# Reading a minibinder interface, swap by swap

The target is a response regulatory domain-containing protein from Reichenbachiella: MPNQKKVYVIDDDPILQKIMKKMLFNYNPEIEVALFLHGEEAIRQLKADTVLPDLIFLDINMPIMDAWDFIEAYELLNIPKVVIYILSSSIDYRDIDRAKGIDLIKDYLVKPLRKERLIEICELELK

The starting minibinder has 65 residues: MKKDKKDEKDEKERKVRYYIAIYMDYLEQLGVPDSTIEKIVEKFKDPYKGGDAPEELKEILAKLA

Here is the predicted structure of the unmutated complex.
């Protein structure tokens, strides 16, 4: 299907992953949602795939590979830029300010993500 | 710089309340009744402990899938 949209959700909390998948399904059940508990798994998928996601939701506080490690690894792949939104429970201004300095990151979203904001993002990035 | 036990307990309780609020908000947005959310809050006073979701939350999530 030429218009299939793909979203990555990268978050080490499996409960929050399922919540995000359900919210995305409620927005548009045709969206393909890929869930990754670790940034390293998402990096491996990006390396293997010829079809990149249209949108990535990226948590900061993950074991093994945090969001900043993921961004660094992503840049080393030297692949086309994908829209990344941080979606994190962290309200630390150091994290917020750091994200503002990274061109790859479109915006910093603090959990919980409101449905209205999700719709806004999906309308912008998946149309 | 070493914090006393009261300060550590206060920080842990703040984190637990924060995560409970995040889960409650998401569940409310998904249409889970307030009475069910209240039961979850009572059982999940320390949802960060152990890392596992309590059984009632898992059941709610299974119905969402």
């Amino acid at each position: 299907m030429p218009n299939q949209k793909k979203v990555y959700v990268i978050d080490d909390d499996p409960i929050l992953q399922k919540i995000m998948k359900k919210m995305l399904f409620n927005y548009n059940p045709e969206i393909e949602v890929a869930l990754f508990l670790h940034g390293e798994e998402a990096i491996r998928q990006l390396k293997a795939d010829t079809v990149l996601p249209d949108l990535i939701f990226l948590d900061i506080n993950m074991p093994i590979m945090d969001a900043w490690d993921f961004i660094e690894a992503y840049e080393l792949l030297n692949i086309p830029k994908v829209v990344i939104y941080i979606l994190s429970s962290s309200i630390d201004y150091r994290d917020i300010d750091r994200a503002k300095g990274i061109d790859l990151i479109k915006d910093y979203l603090v959990k919980p993500l409101r449905k209205e904001r999700l719709i806004e993002i999906c309308e912008l990035e998946l149309k | 710089m070493k914090k006393d036990k009261k300060d550590e307990k206060d920080e842990k309780e703040r984190k637990v309340r924060y995560y409970i609020a995040i889960y409650m908000d998401y569940l409310e947005q998904l249409g889970v009744p307030d009475s069910t959310i209240e039961k979850i809050v009572e059982k999940f006073k320390d949802p960060y402990k152990g890392g596992d979701a309590p059984e009632e939350l898992k059941e709610i999530l299974a119905k969402l899938a």

The site centres on a hydrophobic patch formed by target I15, L16, I19, M23, P112 and L113, bordered by polar D13, S89 and R114. The binder lays helix 2 across this patch, with helix 4 alongside. All structures and outcomes here are computed, and none has been checked by experiment. Each design is compared with the parent sequence, the best one so far.

## Y18T+Y26W

Q: What happens when two binder tyrosines change, one shrinking and one growing?

A: Computed binding goes down, and no reliable pose emerges. Binder Y26 had covered the hydrophobic patch and hydrogen-bonded to the target's L113 backbone, while Y18 met target S89. Tryptophan may fit the patch poorly, though either swap could be responsible.

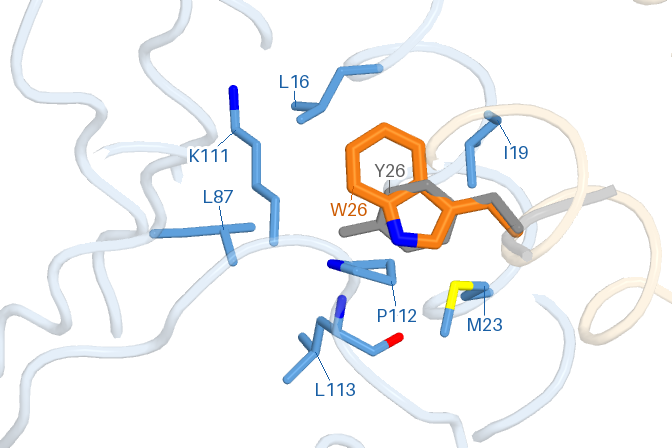
Y26W is shown with the old side chain gray, the new one orange, and target residues including L16, I19, M23 and L113 blue. Only one of the repeated predictions is pictured each time, with dashes for its possible hydrogen bonds; some don't hold up in repeat predictions, and the text doesn't count them.

## Y19H+Q29Y

Q: How does helix 2 take a histidine and a new tyrosine?

A: The pair is expected to hurt, leaving the binder's placement uncertain. Binder Y19 had hydrogen-bonded to target S89, and binder Q29 to the backbone of target L113 and K115. A rigid ring probably cannot reproduce that flexible amide's geometry.

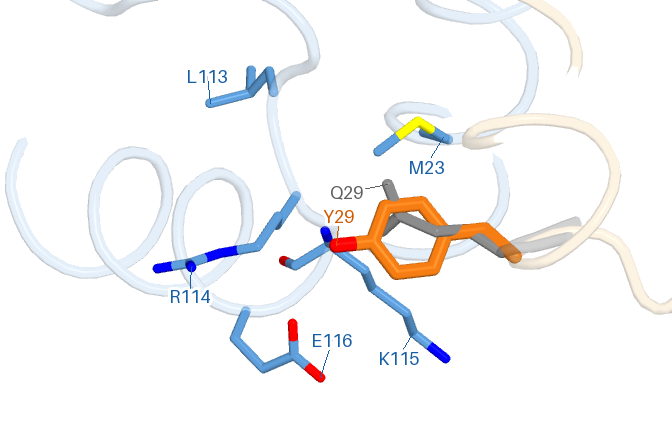
Q29Y appears beside target L113, R114 and K115.

## I22L+D25Q

Q: What about an isoleucine isomer and a neutral amide in helix 2?

A: These swaps are predicted to be deleterious, with no dependable pose. Binder I22 had rested against target K111 and P112, and binder D25 formed a salt bridge with target R114. Altered branching, lost charge or both may matter.

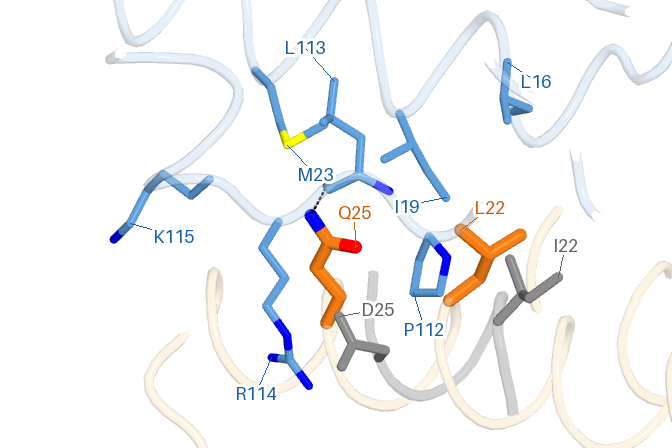
I22L+D25Q is drawn with target residues including L16, P112 and R114.

## Y18S+A65L

Q: What follows from serine in a binder loop and leucine at the C-terminus?

A: Computed binding goes up sharply, and this becomes the parent sequence. Binder A65 had no lasting contact, whereas L65 lies against target K18, I19 and K22, with a backbone hydrogen bond to the last. Binder S18 gives up the tyrosine's hold on target S89.

The pose shifts: binder K15 pairs backbone to backbone with target I91, and binder R14 forms a salt bridge with target D95, while some helix 4 contacts disappear. Leucine plausibly extends the hydrophobic cover and serine may let the loop settle, but their contributions cannot be separated.

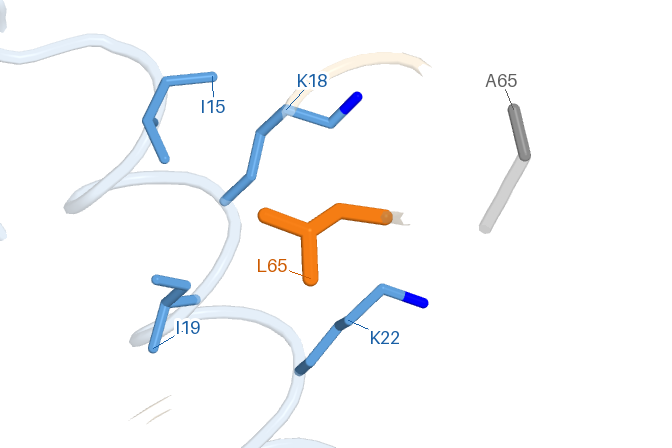
A65L is shown near target I15, K18, I19 and K22, with the old binder laid onto the new pose.

## K5S+E8Y

Q: Does removing two charges from helix 1 matter?

A: The change is predicted to be neutral, so the parent sequence stays. Neither binder position holds a lasting contact with the target before or after, which likely explains the indifference.

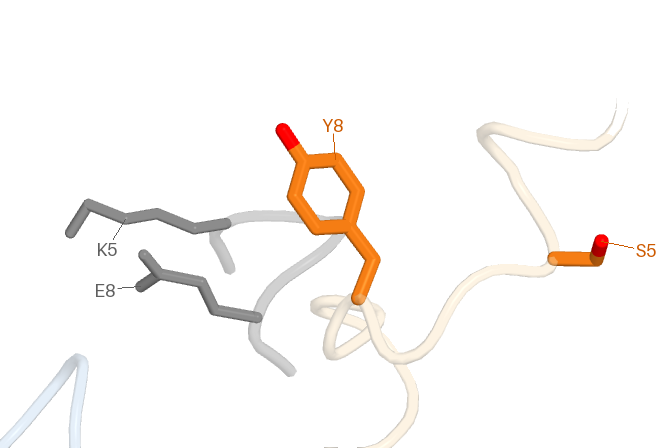
K5S+E8Y is shown with the old binder laid onto the new pose and no target residue near enough to draw.

## V16D+L61A

Q: Suppose a loop valine becomes acidic and a helix 4 leucine is trimmed?

A: This is predicted to stabilize the complex, and both swaps join the parent sequence. Binder D16 still touches target S89 but leaves S90, and binder A61 only grazes target I15, where leucine had rested. The salt bridge to target D95 disappears, and binder D52 approaches the like-charged target D12. These contacts do not explain the gain.

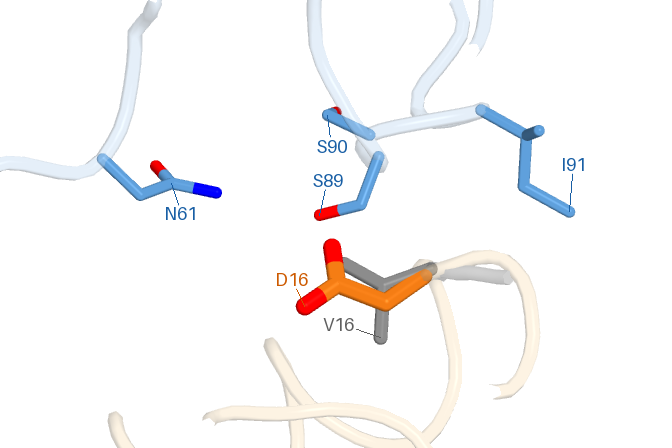
V16D appears with target N61, S89, S90 and I91.

## D25G+E56R

Q: How do glycine in helix 2 and arginine in helix 4 fare?

A: Computed binding falls steeply. Binder G25 loses the salt bridge to target R114 and scarcely reaches target P112, while binder position 56 stays out of contact. The missing charge pair is a likely cause, and glycine may also loosen the helix.

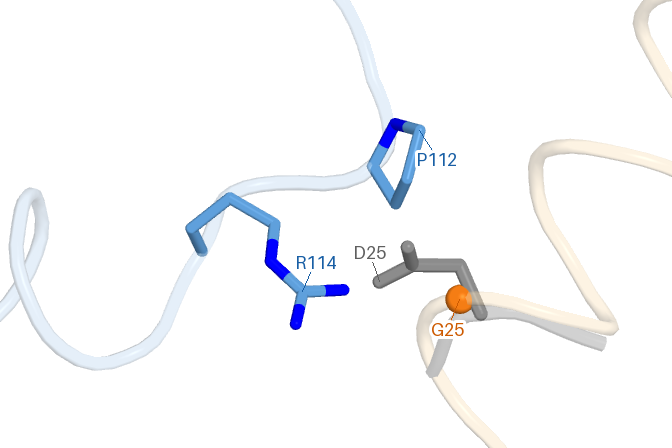
D25G is shown beside target P112 and R114.

## K15E+R17F

Q: What if two basic residues around the end of helix 1 become acidic and aromatic?

A: The pair is expected to hurt badly. Both binder positions keep their backbone hydrogen bonds, and F17 adds contact with target S89, S90, I91 and V110. However, binder residue 15 leaves target D92, and binder D16 leaves target S89. Those small losses do not readily explain so large a drop.

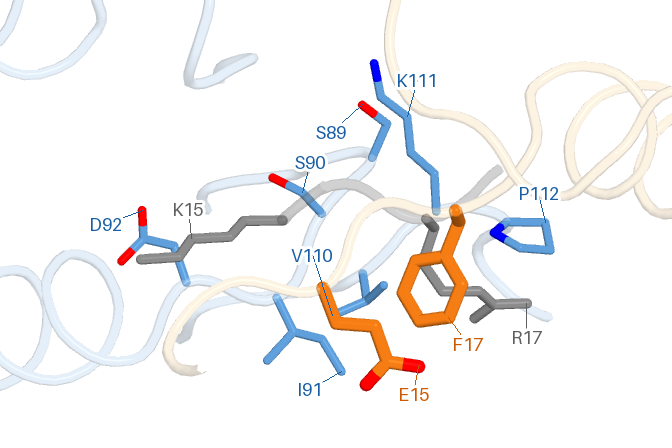
K15E+R17F is drawn with target residues including S89, I91, D92 and V110.

## R17K+L65K

Q: What does lysine do at a loop position and at the C-terminus?

A: Together the swaps are predicted to destabilize the complex greatly. Binder K17 loses the backbone pairing with target S89. Binder K65 abandons target I19 and merely brushes target K22. A positive side chain probably suits this lysine-flanked hydrophobic spot less well than leucine does.

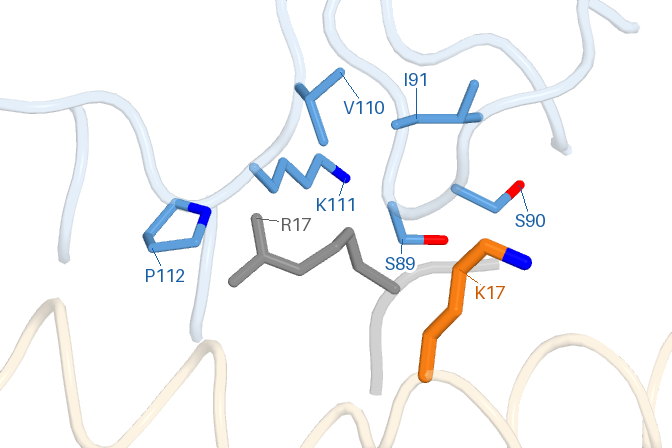
R17K appears with target residues including S89, I91 and V110.

## I22W+A53N

Q: What comes of tryptophan in helix 2 and asparagine in a loop?

A: The prediction is strongly deleterious, and the binder finds no convincing placement. Binder I22 had nestled among target S89, K111 and P112, while binder A53 only skimmed target D13. Crowding by the large indole is a reasonable, unproven explanation.

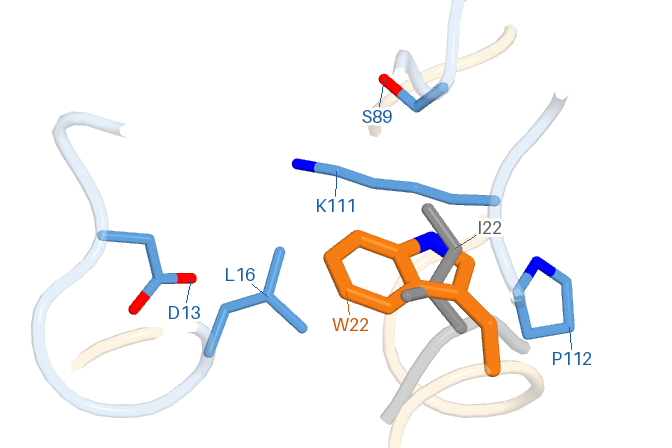
I22W is shown among target D13, L16, S89, K111 and P112.

## E11R+D16W

Q: And if a helix 1 acid turns basic while a loop acid turns aromatic?

A: Computed binding goes far down. Binder E11 had formed a salt bridge with target R94, and binder D16 touched target S89; neither replacement keeps a lasting contact. The pose shifts, and the backbone pairing with target S89 and I91 breaks. Charge repulsion and added bulk could both contribute.

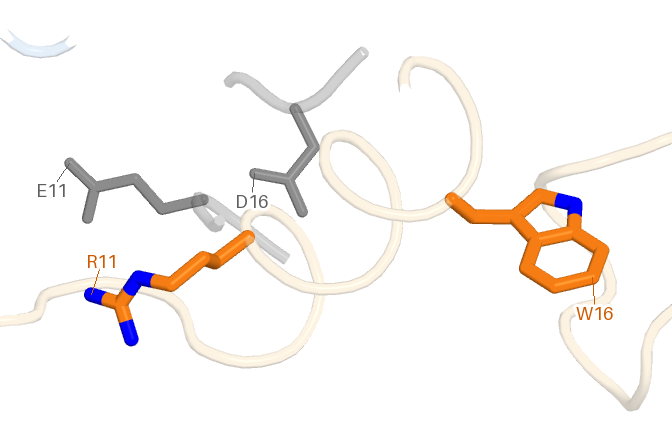
E11R+D16W is shown with the old binder laid onto the new pose and no target residue within drawing distance.

## K15E+D16N

Q: What is the effect of moving a negative charge from binder position 16 to 15?

A: It is expected to hurt. Yet binder E15 adds backbone hydrogen bonding with target D92, and binder N16 gains hydrogen bonds to target N61, S89 and S90. The contacts leave this outcome unexplained: a richer polar network need not mean better predicted binding.

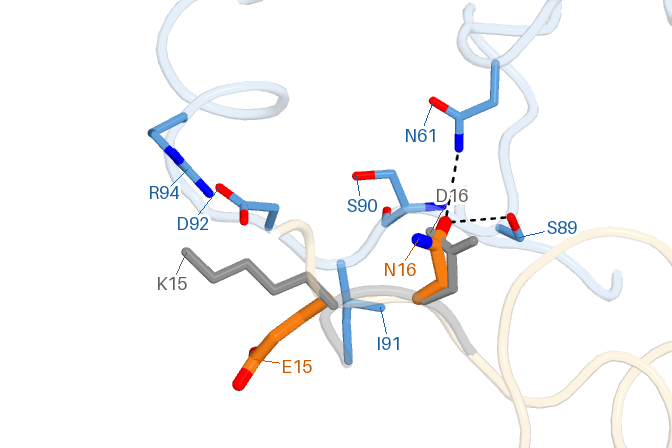
K15E+D16N appears with target residues including N61, S89, D92 and R94.

## K12R+A53E

Q: How does a conservative helix 1 swap combine with a new loop acid?

A: The combination is predicted to be highly deleterious. Binder K12 had only grazed target N61, and binder A53 target D13; their replacements lose even that. Glutamate might be unwelcome near the target's acidic D12 and D13, but the contacts hardly account for the size of the drop.

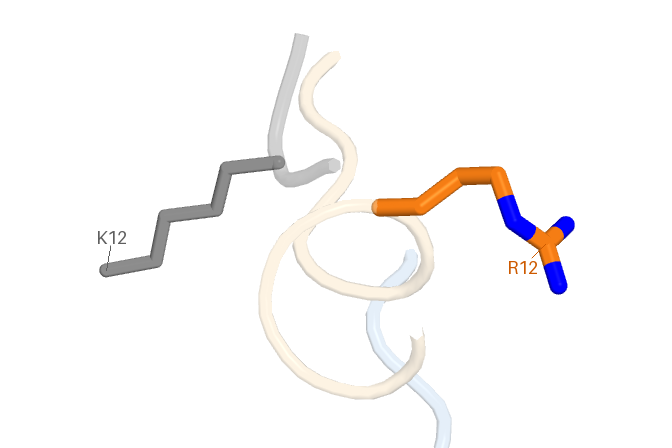
K12R is shown with the old binder laid onto the new pose and no target residue close enough to include.

## Y23I+D25A

Q: What if two polar groups on helix 2 give way to hydrocarbon?

A: Computed binding goes down. Binder I23 keeps target L16 but loses target I15 and the hydrogen bond to target D13, which binder Y19 picks up. Binder A25 still touches target P112 but cannot pair with target R114. Nonpolar contact alone seems an incomplete substitute.

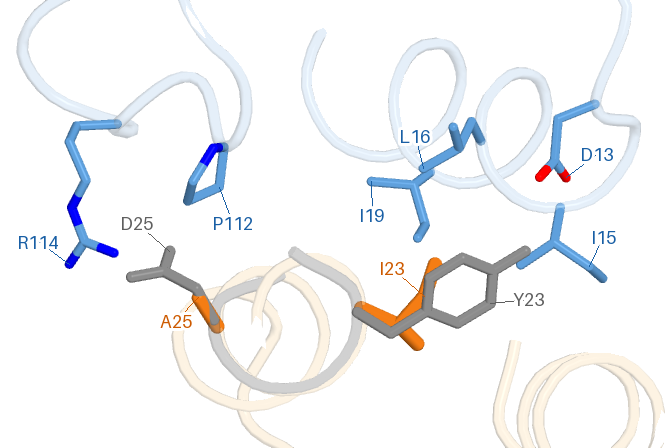
Y23I+D25A is drawn with target residues including D13, L16, P112 and R114.

## Y23H+A62L

Q: Where do histidine in helix 2 and leucine in helix 4 lead?

A: A large destabilization is predicted. Binder H23 retains tyrosine's hydrogen bond to target D13 and its contacts with target I15 and L16. Binder residue 62 trades a faint touch on target I15 for one on target K18. Such similar contacts offer no clear explanation.

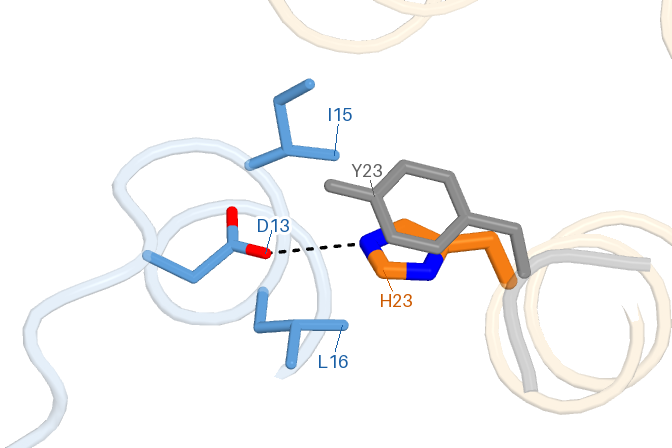
Y23H appears beside target D13, I15 and L16.

## D25R+L65Y

Q: What about reversing a helix 2 charge and ending the chain with tyrosine?

A: This is expected to hurt severely, and no trustworthy pose remains. Binder D25 had paired with target R114, which arginine would probably repel. Tyrosine may also fit less neatly where binder L65 met target I19.

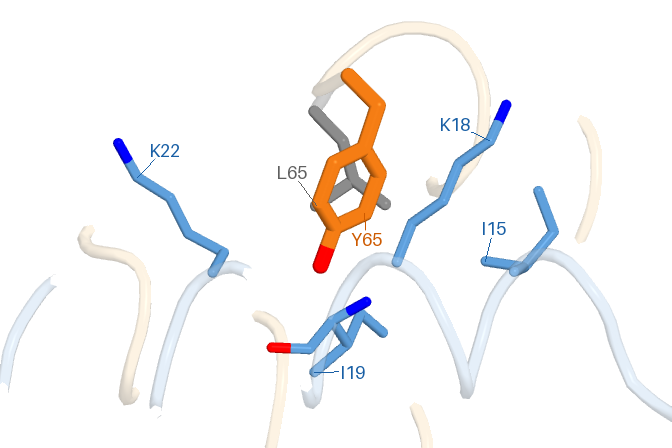
L65Y is shown with target I15, K18, I19 and K22.

## D16I+Y23N

Q: How does the binder respond to a loop isoleucine and a helix 2 asparagine?

A: Computed binding drops a long way, and the pose is unresolved. Binder D16 had touched target S89, while binder Y23 spanned target D13, I15 and L16. Asparagine can form hydrogen bonds but probably lacks the ring's reach and surface.

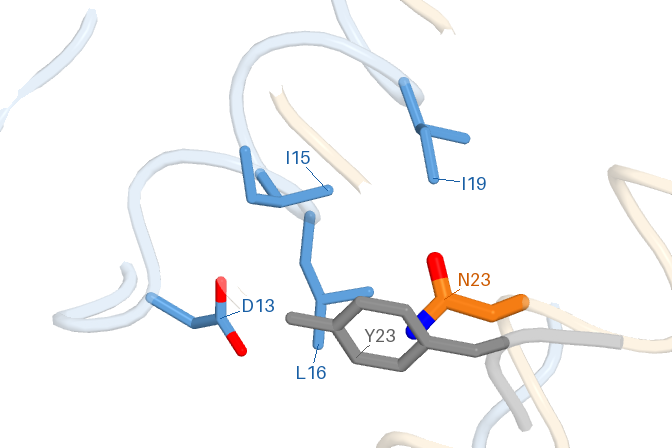
Y23N is shown near target D13, I15, L16 and I19, with the variant laid onto the earlier design's pose.

## I22M+Q29N

Q: Suppose helix 2 receives an unbranched hydrophobe and a shorter amide?

A: The swaps are predicted to destabilize the complex heavily, with no reliable placement. Methionine may fill the space beside target K111 and P112 less snugly than binder I22. Asparagine may fall short of the target L113 and K115 backbone that binder Q29 reached.

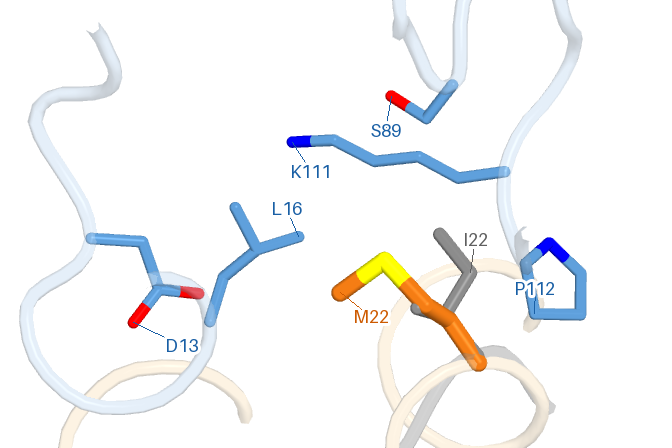
I22M appears among target D13, L16, S89, K111 and P112.

## D16R+Q29K

Q: What do positive charges at a loop position and in helix 2 bring?

A: They are predicted to be deleterious. Binder R16 adds contact with target N61 and a hydrogen bond to target S89. Binder K29, however, loses the bonds to the target L113 and K115 backbone, and binder D25 loses its salt bridge with target R114. Those losses plausibly outweigh the loop's new contacts.

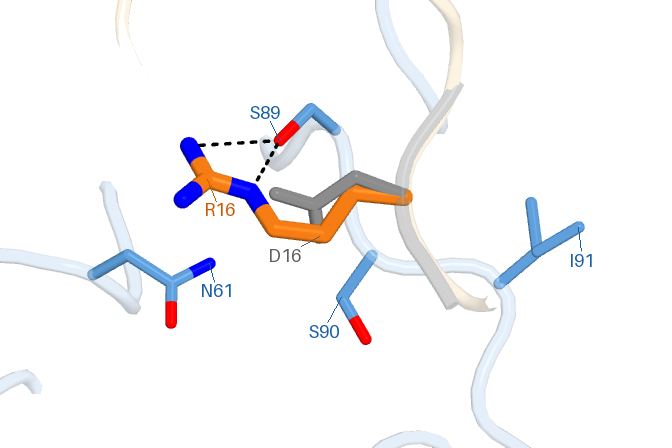
D16R is drawn with target N61, S89, S90 and I91.

## V16D+Y18S+L61A+A65L

The best design overall combines Y18S+A65L with V16D+L61A: MKKDKKDEKDEKERKDRSYIAIYMDYLEQLGVPDSTIEKIVEKFKDPYKGGDAPEELKEIAAKLL

Its computed binding is far above that of the start, and its interface is predicted with confidence.

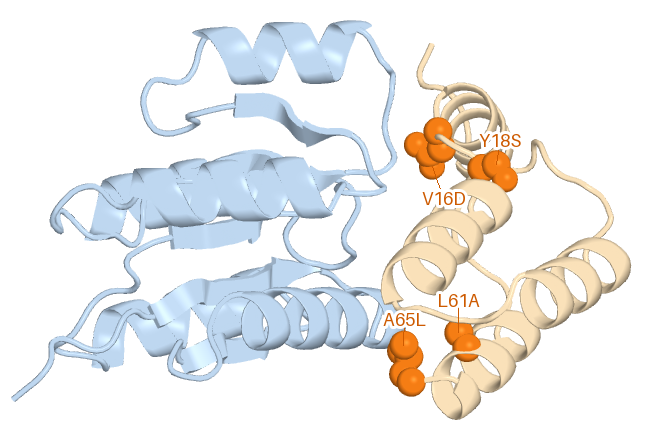
The final complex shows the target in pale blue and the binder in pale orange, with V16D+Y18S+L61A+A65L as orange spheres.

## What this target wants

Because every design pairs two swaps, preferences at single positions remain inferences.

The predictions favor keeping the binder's helix 2 face intact. Y26 and L30 cover the hydrophobic patch, and branched I22 fits beside target P112. Binder Y23 offers a ring to target I15 and L16 and a hydrogen bond to target D13. At the rim, acidic binder D25 meets target R114, while binder Q29 supplies an amide long enough to reach the target backbone.

Around that core, the predictions favor leucine at binder position 65 against target I19, together with a small serine at binder position 18. They also favor backbone pairing from binder K15 and R17 to target I91 and S89, and an acid at binder position 11 facing target R94. Binder D16 and A61 are favored jointly, for no evident reason.

The predictions argue against reshaping binder residues 22, 23, 26 or 29, removing the charge at 25, or putting lysine or tyrosine at 65. They also caution against trusting a swap merely because it looks conservative or adds contacts.